Interviewer: The target is an IS200/IS605 family transposase from Acidobacteriota: MRKPGTAVPGRRAAGTSPAGTAPMAHKYPNVLIHLVFSTKQRRDLIPVQLHAMLWKYLAGIGRNHKIPVFCAGGTSNHVHLLIALPSDVTVAKAVQVLKANSSRWIGEHGIAFAWQEGYGAFSVSASNVAIVRHYIEHQAEHHAKRSYEDEFVTLLRKTGVEFEPDQVFG

The starting design is a 65-residue minibinder: MKVLKERKLMFKNGYITIKEYENNMFEVIVVNLDTGEEEKGIFGLDPDDEEDRKLLRAFRRLISR

Here is the predicted structure of the unmutated complex.
């Protein structure tokens, strides 16, 4: 019978049991993020004929930068993406990469183009993936203007927090 | 990224934490204390965009109290 050394130094961290048995080290994938960003001044700068190619191109940018894009969609003045954000990539960096490369590609089609600098990024739970994917894939059917204020209100309502509008918007 | 300002707003059944970062970037964390549900959003706001300015003013007003 082998006897492992049991001479544990007198000072052990109180969490001796958790580190070796914690399941979370192997079960937490990248954070799922719903990204939204708009053309400069929210103008209709993306020709309808380019939409499908642009959505595919955005996914390609993600693939080249190890930022998985599960779906992309939008309108002539907005894009929506569902991405897996790697732990070593910030939201701001992911947005910058997607904007810079897609702006260059759109410009190569002879289109005067710029993204606005703004964006929205929202965490997506595993249970909401199907709903968010459906929303993104059916963007052509949604005509309402979308501001980040609207997305903030949606965030509040989705959680069920009861607020008085004057407390938030004044 | 450095948090420039932070404010927690209490409501009847939950709270909102708003954090301001550089470059007009805001993180919002909404918690429902009745259900334990939590949602997060990050907004990079463009001060040259009229719609973004509305939310910028709202966030800065809420944080600056």
């Amino acid at each position: 019978m082998r006897k492992p050394g049991t001479a544990v130094p007198g000072r052990r961290a109180a969490g001796t049991s958790p580190a070796g048995t914690a399941p979370m080290a192997h079960k937490y994938p990248n954070v799922l993020i719903h990204l939204v960003f708009s053309t400069k001044q929210r103008r209709d700068l993306i020709p309808v004929q380019l939409h499908a190619m642009l959505w595919k191109y955005l996914a390609g940018i993600g693939r080249n930068h190890k930022i998985p894009v599960f779906c992309a969609g939008g309108t002539s003045n907005h894009v929506h993406l569902l991405i897996a954000l790697p732990s070593d990539v910030t939201v701001a960096k992911a947005v910058q990469v997607l904007k810079a490369n897609s702006s260059r590609w759109i410009g190569e089609h002879g289109i005067a183009f710029a993204w606005q600098e703004g964006y929205g990024a929202f965490s997506v739970s595993a249970s909401n993936v199907a709903i968010v994917r459906h929303y993104i894939e059916h963007q052509a059917e949604h005509h309402a203007k979308r501001s980040y204020e609207d997305e903030f209100v949606t965030l509040l309502r989705k959680t069920g927090v009861e607020f008085e509008p004057d407390q938030v918007f004044g | 990224m450095k948090v420039l300002k932070e404010r927690k707003l209490m409501f009847k059944n939950g709270y909102i934490t708003i954090k301001e970062y550089e470059n007009n970037m805001f993180e919002v964390i909404v918690v429902n204390l009745d259900t334990g549900e939590e949602e997060k959003g990050i907004f990079g706001l463009d001060p040259d965009d009229e719609e973004d300015r509305k939310l910028l003013r709202a966030f800065r007003r809420l944080i600056s109290r």

Where do they meet?

Designer: The binder's fourth strand pairs with the target strand from Y119 to S123. Its sheet and helix cover target Y148, F152, L155, L156 and V161, while its acidic residues approach target R42. Every structure and outcome here is computed, with no assay behind it.

Interviewer: What does E37R+L55M do?

Designer: Binder E37, on strand 4, grazes target T159, and L55, in the helix, lies against Y148 and E149. The prediction is level, so the start remains the running best. R37 hydrogen-bonds to the target's K158 backbone and M55 reaches F152, without evident benefit.

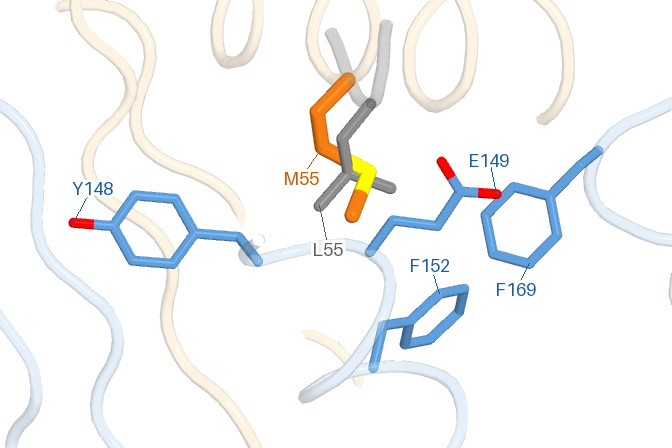
L55M near target Y148, E149 and F152, with the old side chain gray, the new one orange and target residues blue. Only one of the repeated predictions is pictured each time, with dashes for its possible hydrogen bonds; some don't hold up in repeat predictions, and the text doesn't count them.

Interviewer: And I16K+N32D+F43M?

Designer: In the binder's sheet, I16 touches target L156, N32 hydrogen-bonds to the T159 and G160 backbone, and F43 meets F122, Y148 and F152. The modelled interface deteriorates sharply, leaving no reliable placement. Putting charges beside a leucine and backbone carbonyls may be costly, though no edit is isolated.

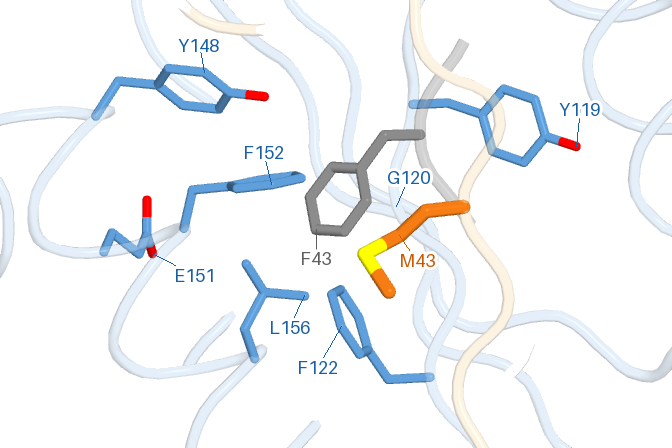
F43M with target F122, Y148 and F152.

Interviewer: What about E51W+R61N?

Designer: Both sit in the binder's helix, E51 against target R42 and R61 brushing F169 and G170. The mutant ties and is set aside. W51 still contacts R42, and N61 has no lasting contact, suggesting R61 contributes little here.

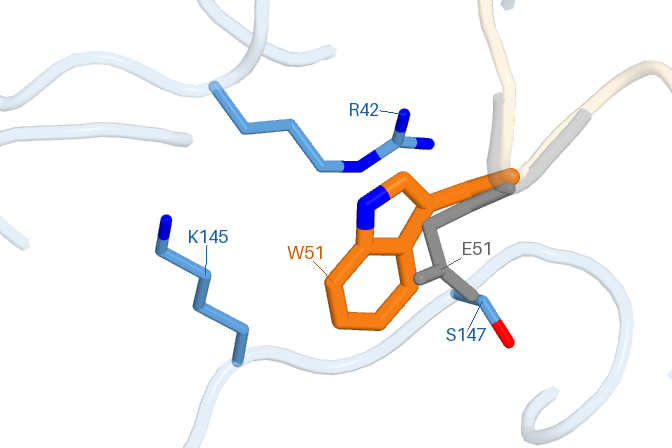
E51W with target R42, K145 and S147.

Interviewer: How does E39Y+F43M fare?

Designer: On strand 4, binder E39 forms a salt bridge with target K158 and touches L155 and T159, while F43 occupies the aromatic patch. The prediction hardly moves, so neither edit stays. Y39 loses K158 and M43 loses F122, and contacts with target L156 disappear. Methionine seems tolerable, at least alongside tyrosine.

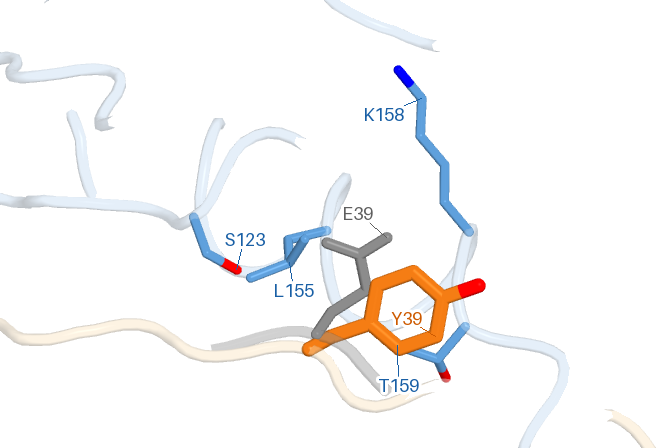
E39Y with target L155, K158 and T159.

Interviewer: And E51N alone?

Designer: Replacing the binder glutamate beside target R42 puts this mutant behind in the prediction. N51 still touches R42. Lost charge is an incomplete explanation, since neutral tryptophan is tolerated, and the contacts don't settle the matter.

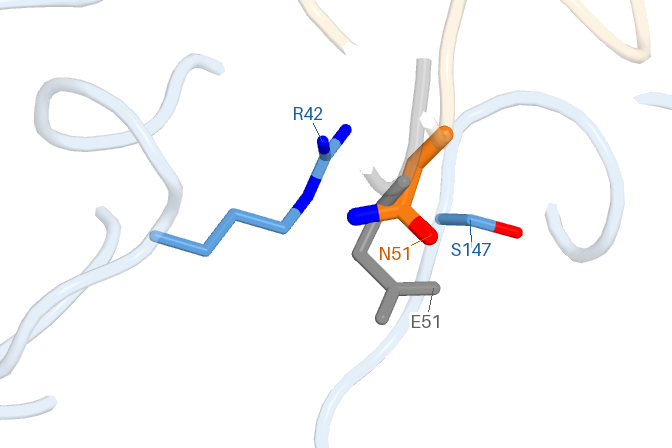
E51N with target R42 and S147.

Interviewer: What happens with A58L+F59R?

Designer: In the binder's helix, A58 skims target V168 and F59 rests on F152. The mutant comes out far behind, with no dependable pose. Arginine probably suits that nonpolar surface poorly, although the larger leucine could also crowd it.

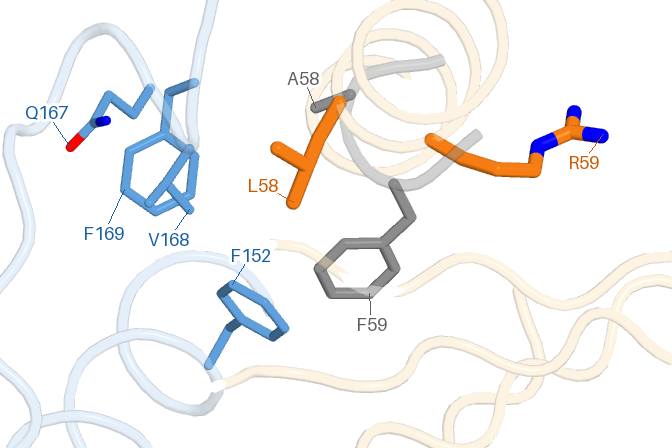
A58L+F59R with target F152, V168 and F169.

Interviewer: And E51L+D52S?

Designer: Binder E51 touches target R42, while D52 forms a salt bridge with it, hydrogen-bonds to Q116 and contacts Y148. The modelled interface deteriorates, and the binder's position becomes uncertain. Removing both acids near R42 at once may be the trouble.

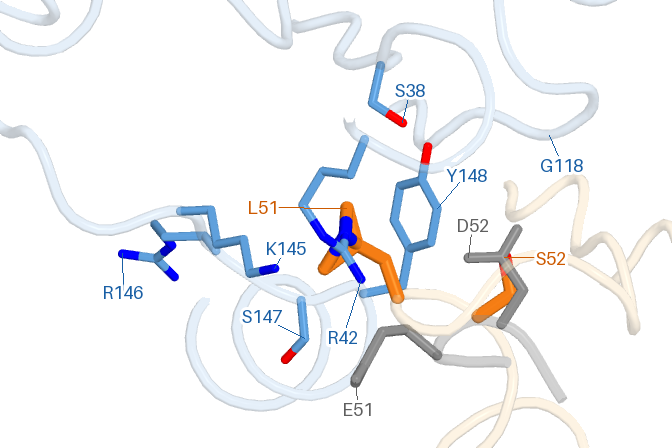
E51L+D52S with target R42, S147 and Y148.

Interviewer: What of F11T+F59A?

Designer: Binder F11, on strand 1, contacts target V161, F163 and Q167, and F59 covers F152. This mutant falls far behind in the prediction, so the start still stands. No convincing pose emerges, plausibly because two large hydrophobic side chains shrink together.

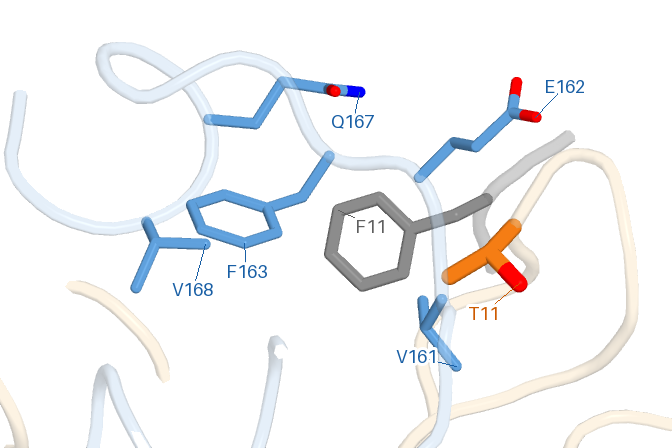
F11T, laid onto the earlier design's pose, with target V161, F163 and Q167.

Interviewer: How about E39N+K40V?

Designer: Binder E39 has the salt bridge to target K158, and K40 pairs through its backbone with S123. The modelled interface improves, making this the running best. N39 still touches K158 and now hydrogen-bonds to T159, while V40 keeps the backbone bonds. Valine favors strands and may steady the pairing, but either edit could be responsible.

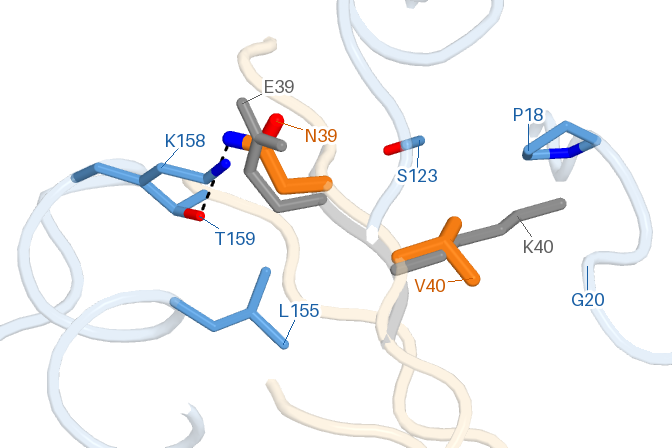
E39N+K40V with target S123, K158 and T159.

Interviewer: From there, what does N32H+D52F do?

Designer: Binder N32 bonds to the target backbone at T159 and G160, and D52 engages R42, Q116 and Y148. The prediction puts this mutant far behind. H32 touches the same residues without hydrogen bonds, and F52 lies against G118 and Y148, giving up the polar links. Bulk apparently fails to replace those interactions at one site or both.

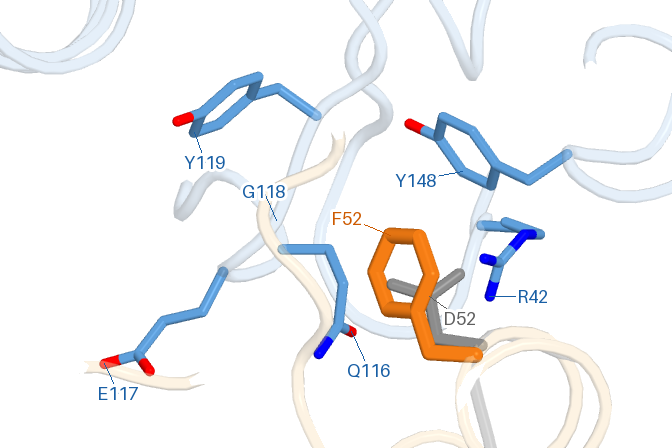
D52F with target R42, Q116, G118 and Y148.

Interviewer: And F43W?

Designer: Binder F43 sits among target F122, Y148 and F152. The mutant comes out ahead in the prediction and becomes the running best. W43 has the same partners, although binder I42 loses its contact with target V91. The larger ring probably fills the aromatic patch more fully.

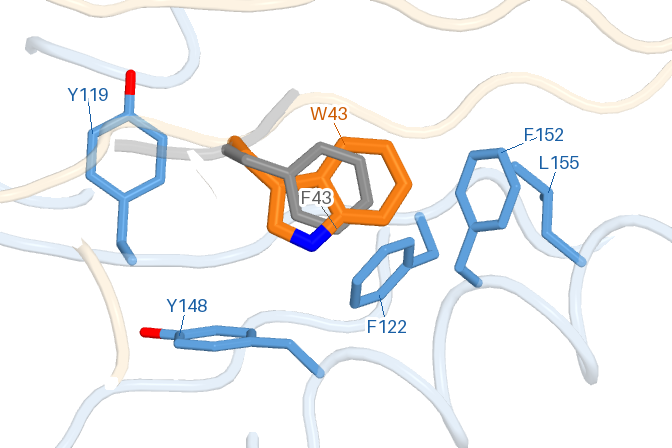
F43W with target F122, Y148 and F152.

Interviewer: What about L33D+L45I+D46H?

Designer: Binder L33, in a loop, has no persistent target contact. L45, on strand 4, grazes target Y148, and loop residue D46 hydrogen-bonds to the E117 backbone. The modelled interface deteriorates greatly, with no trustworthy pose. The edits at 45 and 46 may disturb the turn from strand to helix, though L33D cannot be cleared.

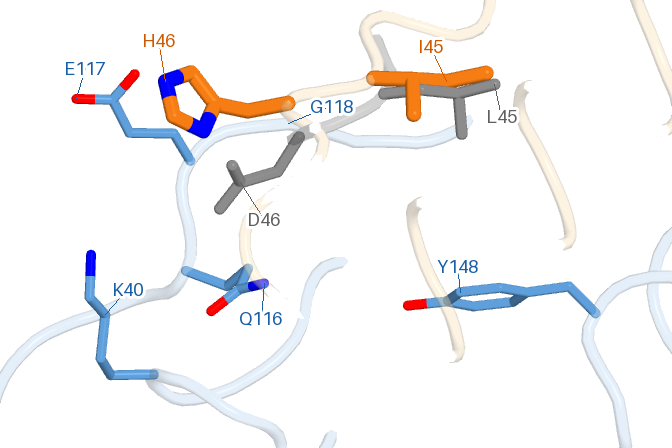
L45I+D46H with target Q116, E117 and Y148.

Interviewer: And D52S+F59L?

Designer: Binder D52 holds target R42 and Q116 and touches Y148, while F59 meets F152. This pair comes out ahead in the prediction and is carried forward. S52 only brushes Y148, and L59 keeps F152. Binder L45 and E51 now settle against target Y148, and K54 against E149, so smaller side chains may let the helix seat differently. Unlike the earlier D52S mutant, this one retains an acid at 51.

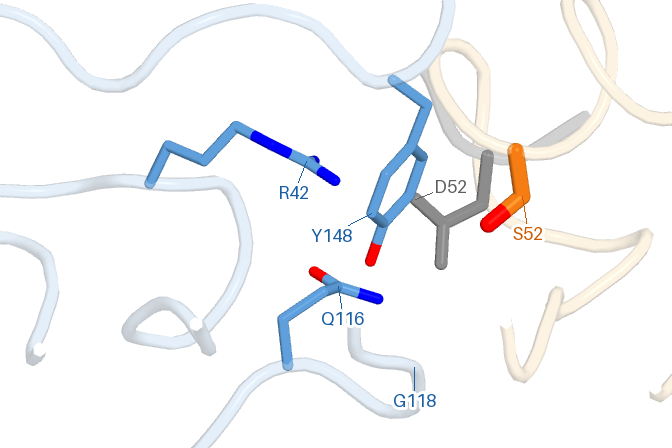
D52S with target R42, Q116 and Y148.

Interviewer: What does K54R do?

Designer: Binder K54, in the helix, lies against target E149. The prediction is essentially unchanged, and lysine stays. R54 makes the same contact, so either long, positive side chain seems to serve.

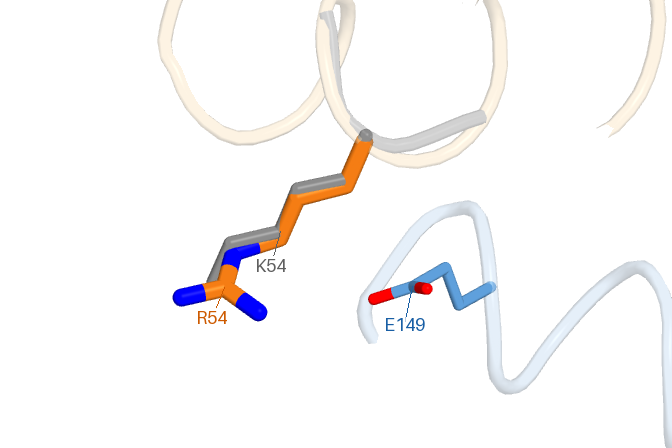
K54R with target E149.

Interviewer: How does K12Q+I42L+G44E fare?

Designer: Binder loop residue K12 skims target E162, while I42 and G44 pair with the backbone of A121 and Y119. The modelled interface deteriorates badly. Q12 still skims E162 and both backbone bonds survive, with L42 adding contacts to V91 and Y119, and E44 to G118 and Y119. However, binder I16, A58 and R61 lose contacts with target L156, F169 and V168. Extra bulk along the paired strand may lever those regions apart.

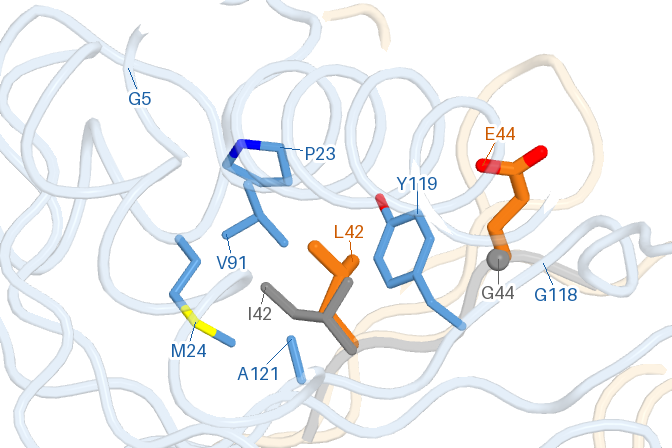
I42L+G44E with target V91, G118, Y119 and A121.

Interviewer: And L55E?

Designer: Binder L55 now rests on target Y148 and F152. The mutant lands far behind in the prediction. The pose shifts, with E55 forming a salt bridge to R42 and keeping Y148 but leaving F152. Binder W43, E51 and K54 also lose contacts. The new charge pair apparently cannot replace hydrophobic packing here.

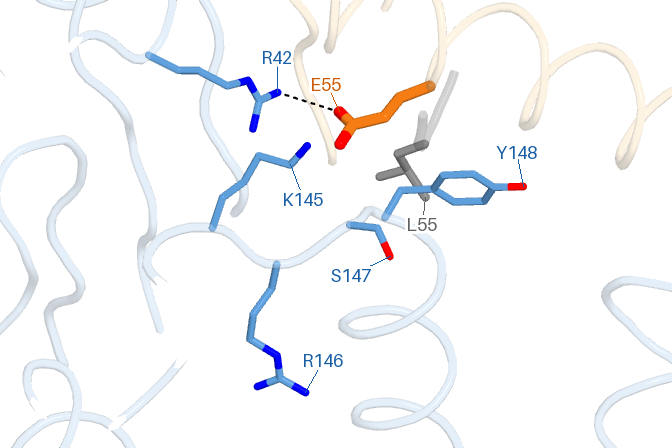
L55E, with the old binder laid onto the new pose, near target R42 and Y148.

Interviewer: What about M25T+E51D+L56M?

Designer: Binder M25, on strand 3, grazes target Y119. In the helix, E51 touches R42 and Y148, and L56 has no regular target partner. The modelled interface improves, and all three edits join the running best. D51 gains a salt bridge to R42, a contact with S147 and a hydrogen bond to the Y148 backbone. T25 and M56 gain nothing, so the shorter acid is the likeliest contributor, though it is not isolated.

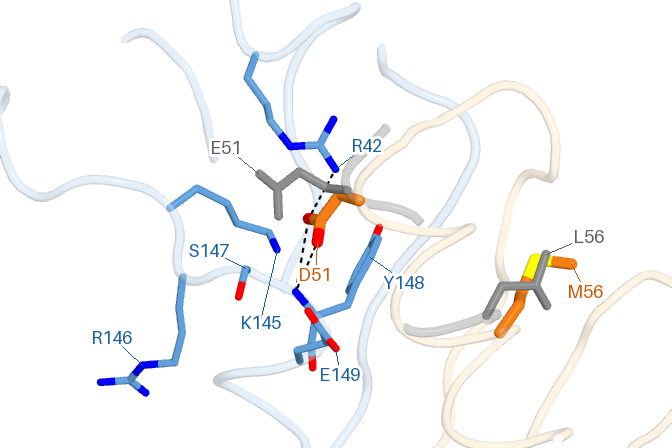
E51D+L56M with target R42, S147 and Y148.

Interviewer: And G14L+L45F?

Designer: Binder G14, on strand 2, lightly touches target V161, and L45 lies against Y148. The prediction drops steeply and gives no secure placement. Glycine may permit a backbone shape that leucine resists, or phenylalanine may crowd Y148.

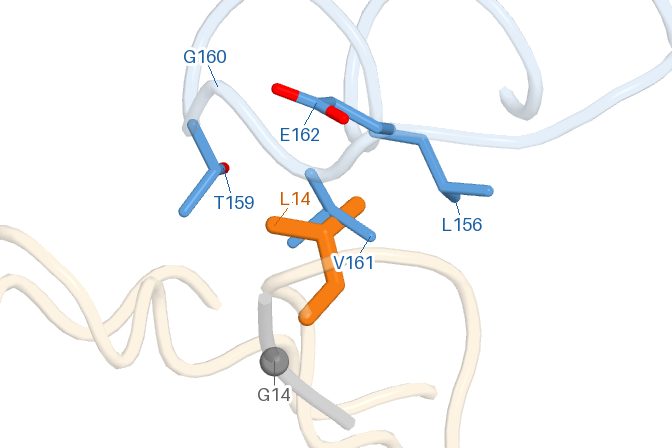
G14L, laid onto the earlier design's pose, with target G160, V161 and E162.

Interviewer: What happens with F11M+T25F?

Designer: Binder F11 contacts target V161, F163, Q167 and V168, while T25 brushes Y119. The mutant comes out behind in the prediction. M11 keeps only V161, and F25 reaches target A19 and A92. Those additions probably fail to offset the ring lost at 11.

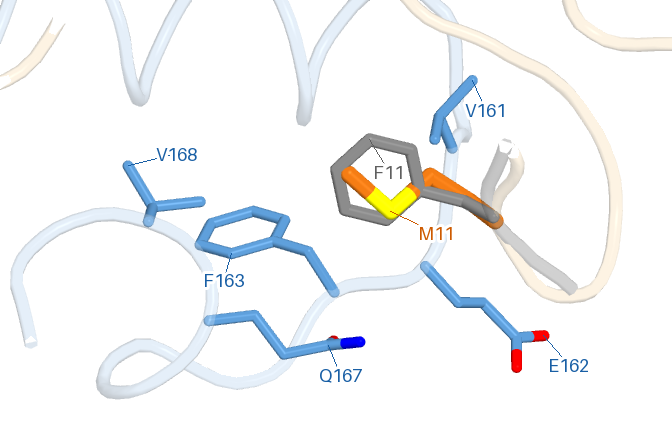
F11M with target V161, F163, Q167 and V168.

Interviewer: Which design is best overall?

Designer: The one carrying M25T+E39N+K40V+F43W+E51D+D52S+L56M+F59L. It is far ahead of the start in the prediction, with a confidently modelled interface.

Its sequence is: MKVLKERKLMFKNGYITIKEYENNTFEVIVVNLDTGEENVGIWGLDPDDEDSRKLMRALRRLISR

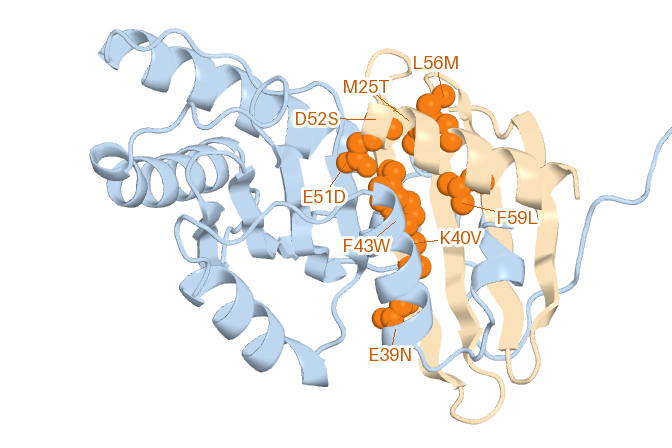
The whole final complex, target pale blue and binder pale orange, with side chains that differ from the start as orange spheres.

Interviewer: What does this target want from a binder?

Designer: The predictions favor an edge strand whose positions 40, 42 and 44 pair with target S123, A121 and Y119, using valine, isoleucine and glycine in the best design. At 43 they favor tryptophan, which meets target F122, Y148 and F152 and, in the final model, hydrogen-bonds to E151.

Around that lies a nonpolar face. Binder F11 covers target V161, F163 and V168, while I16, V28 and V30 cover the stretch from F152 to V161. Leucines at 45, 55, 59 and 62 gather around target Y148 and F152. Short polar side chains line the rim, with binder N13, N32 and N39 bonding to the target between T159 and E162, and D49 and D51 pairing with R42.

The clearest thing to avoid is an acid at 55. With less certainty, because the edits come in combination, the predictions also disfavor charge at 16 or 59, losing the ring at 11, replacing N32, enlarging G14 or G44, putting phenylalanine at 45 or 52, and removing the acids at both 51 and 52.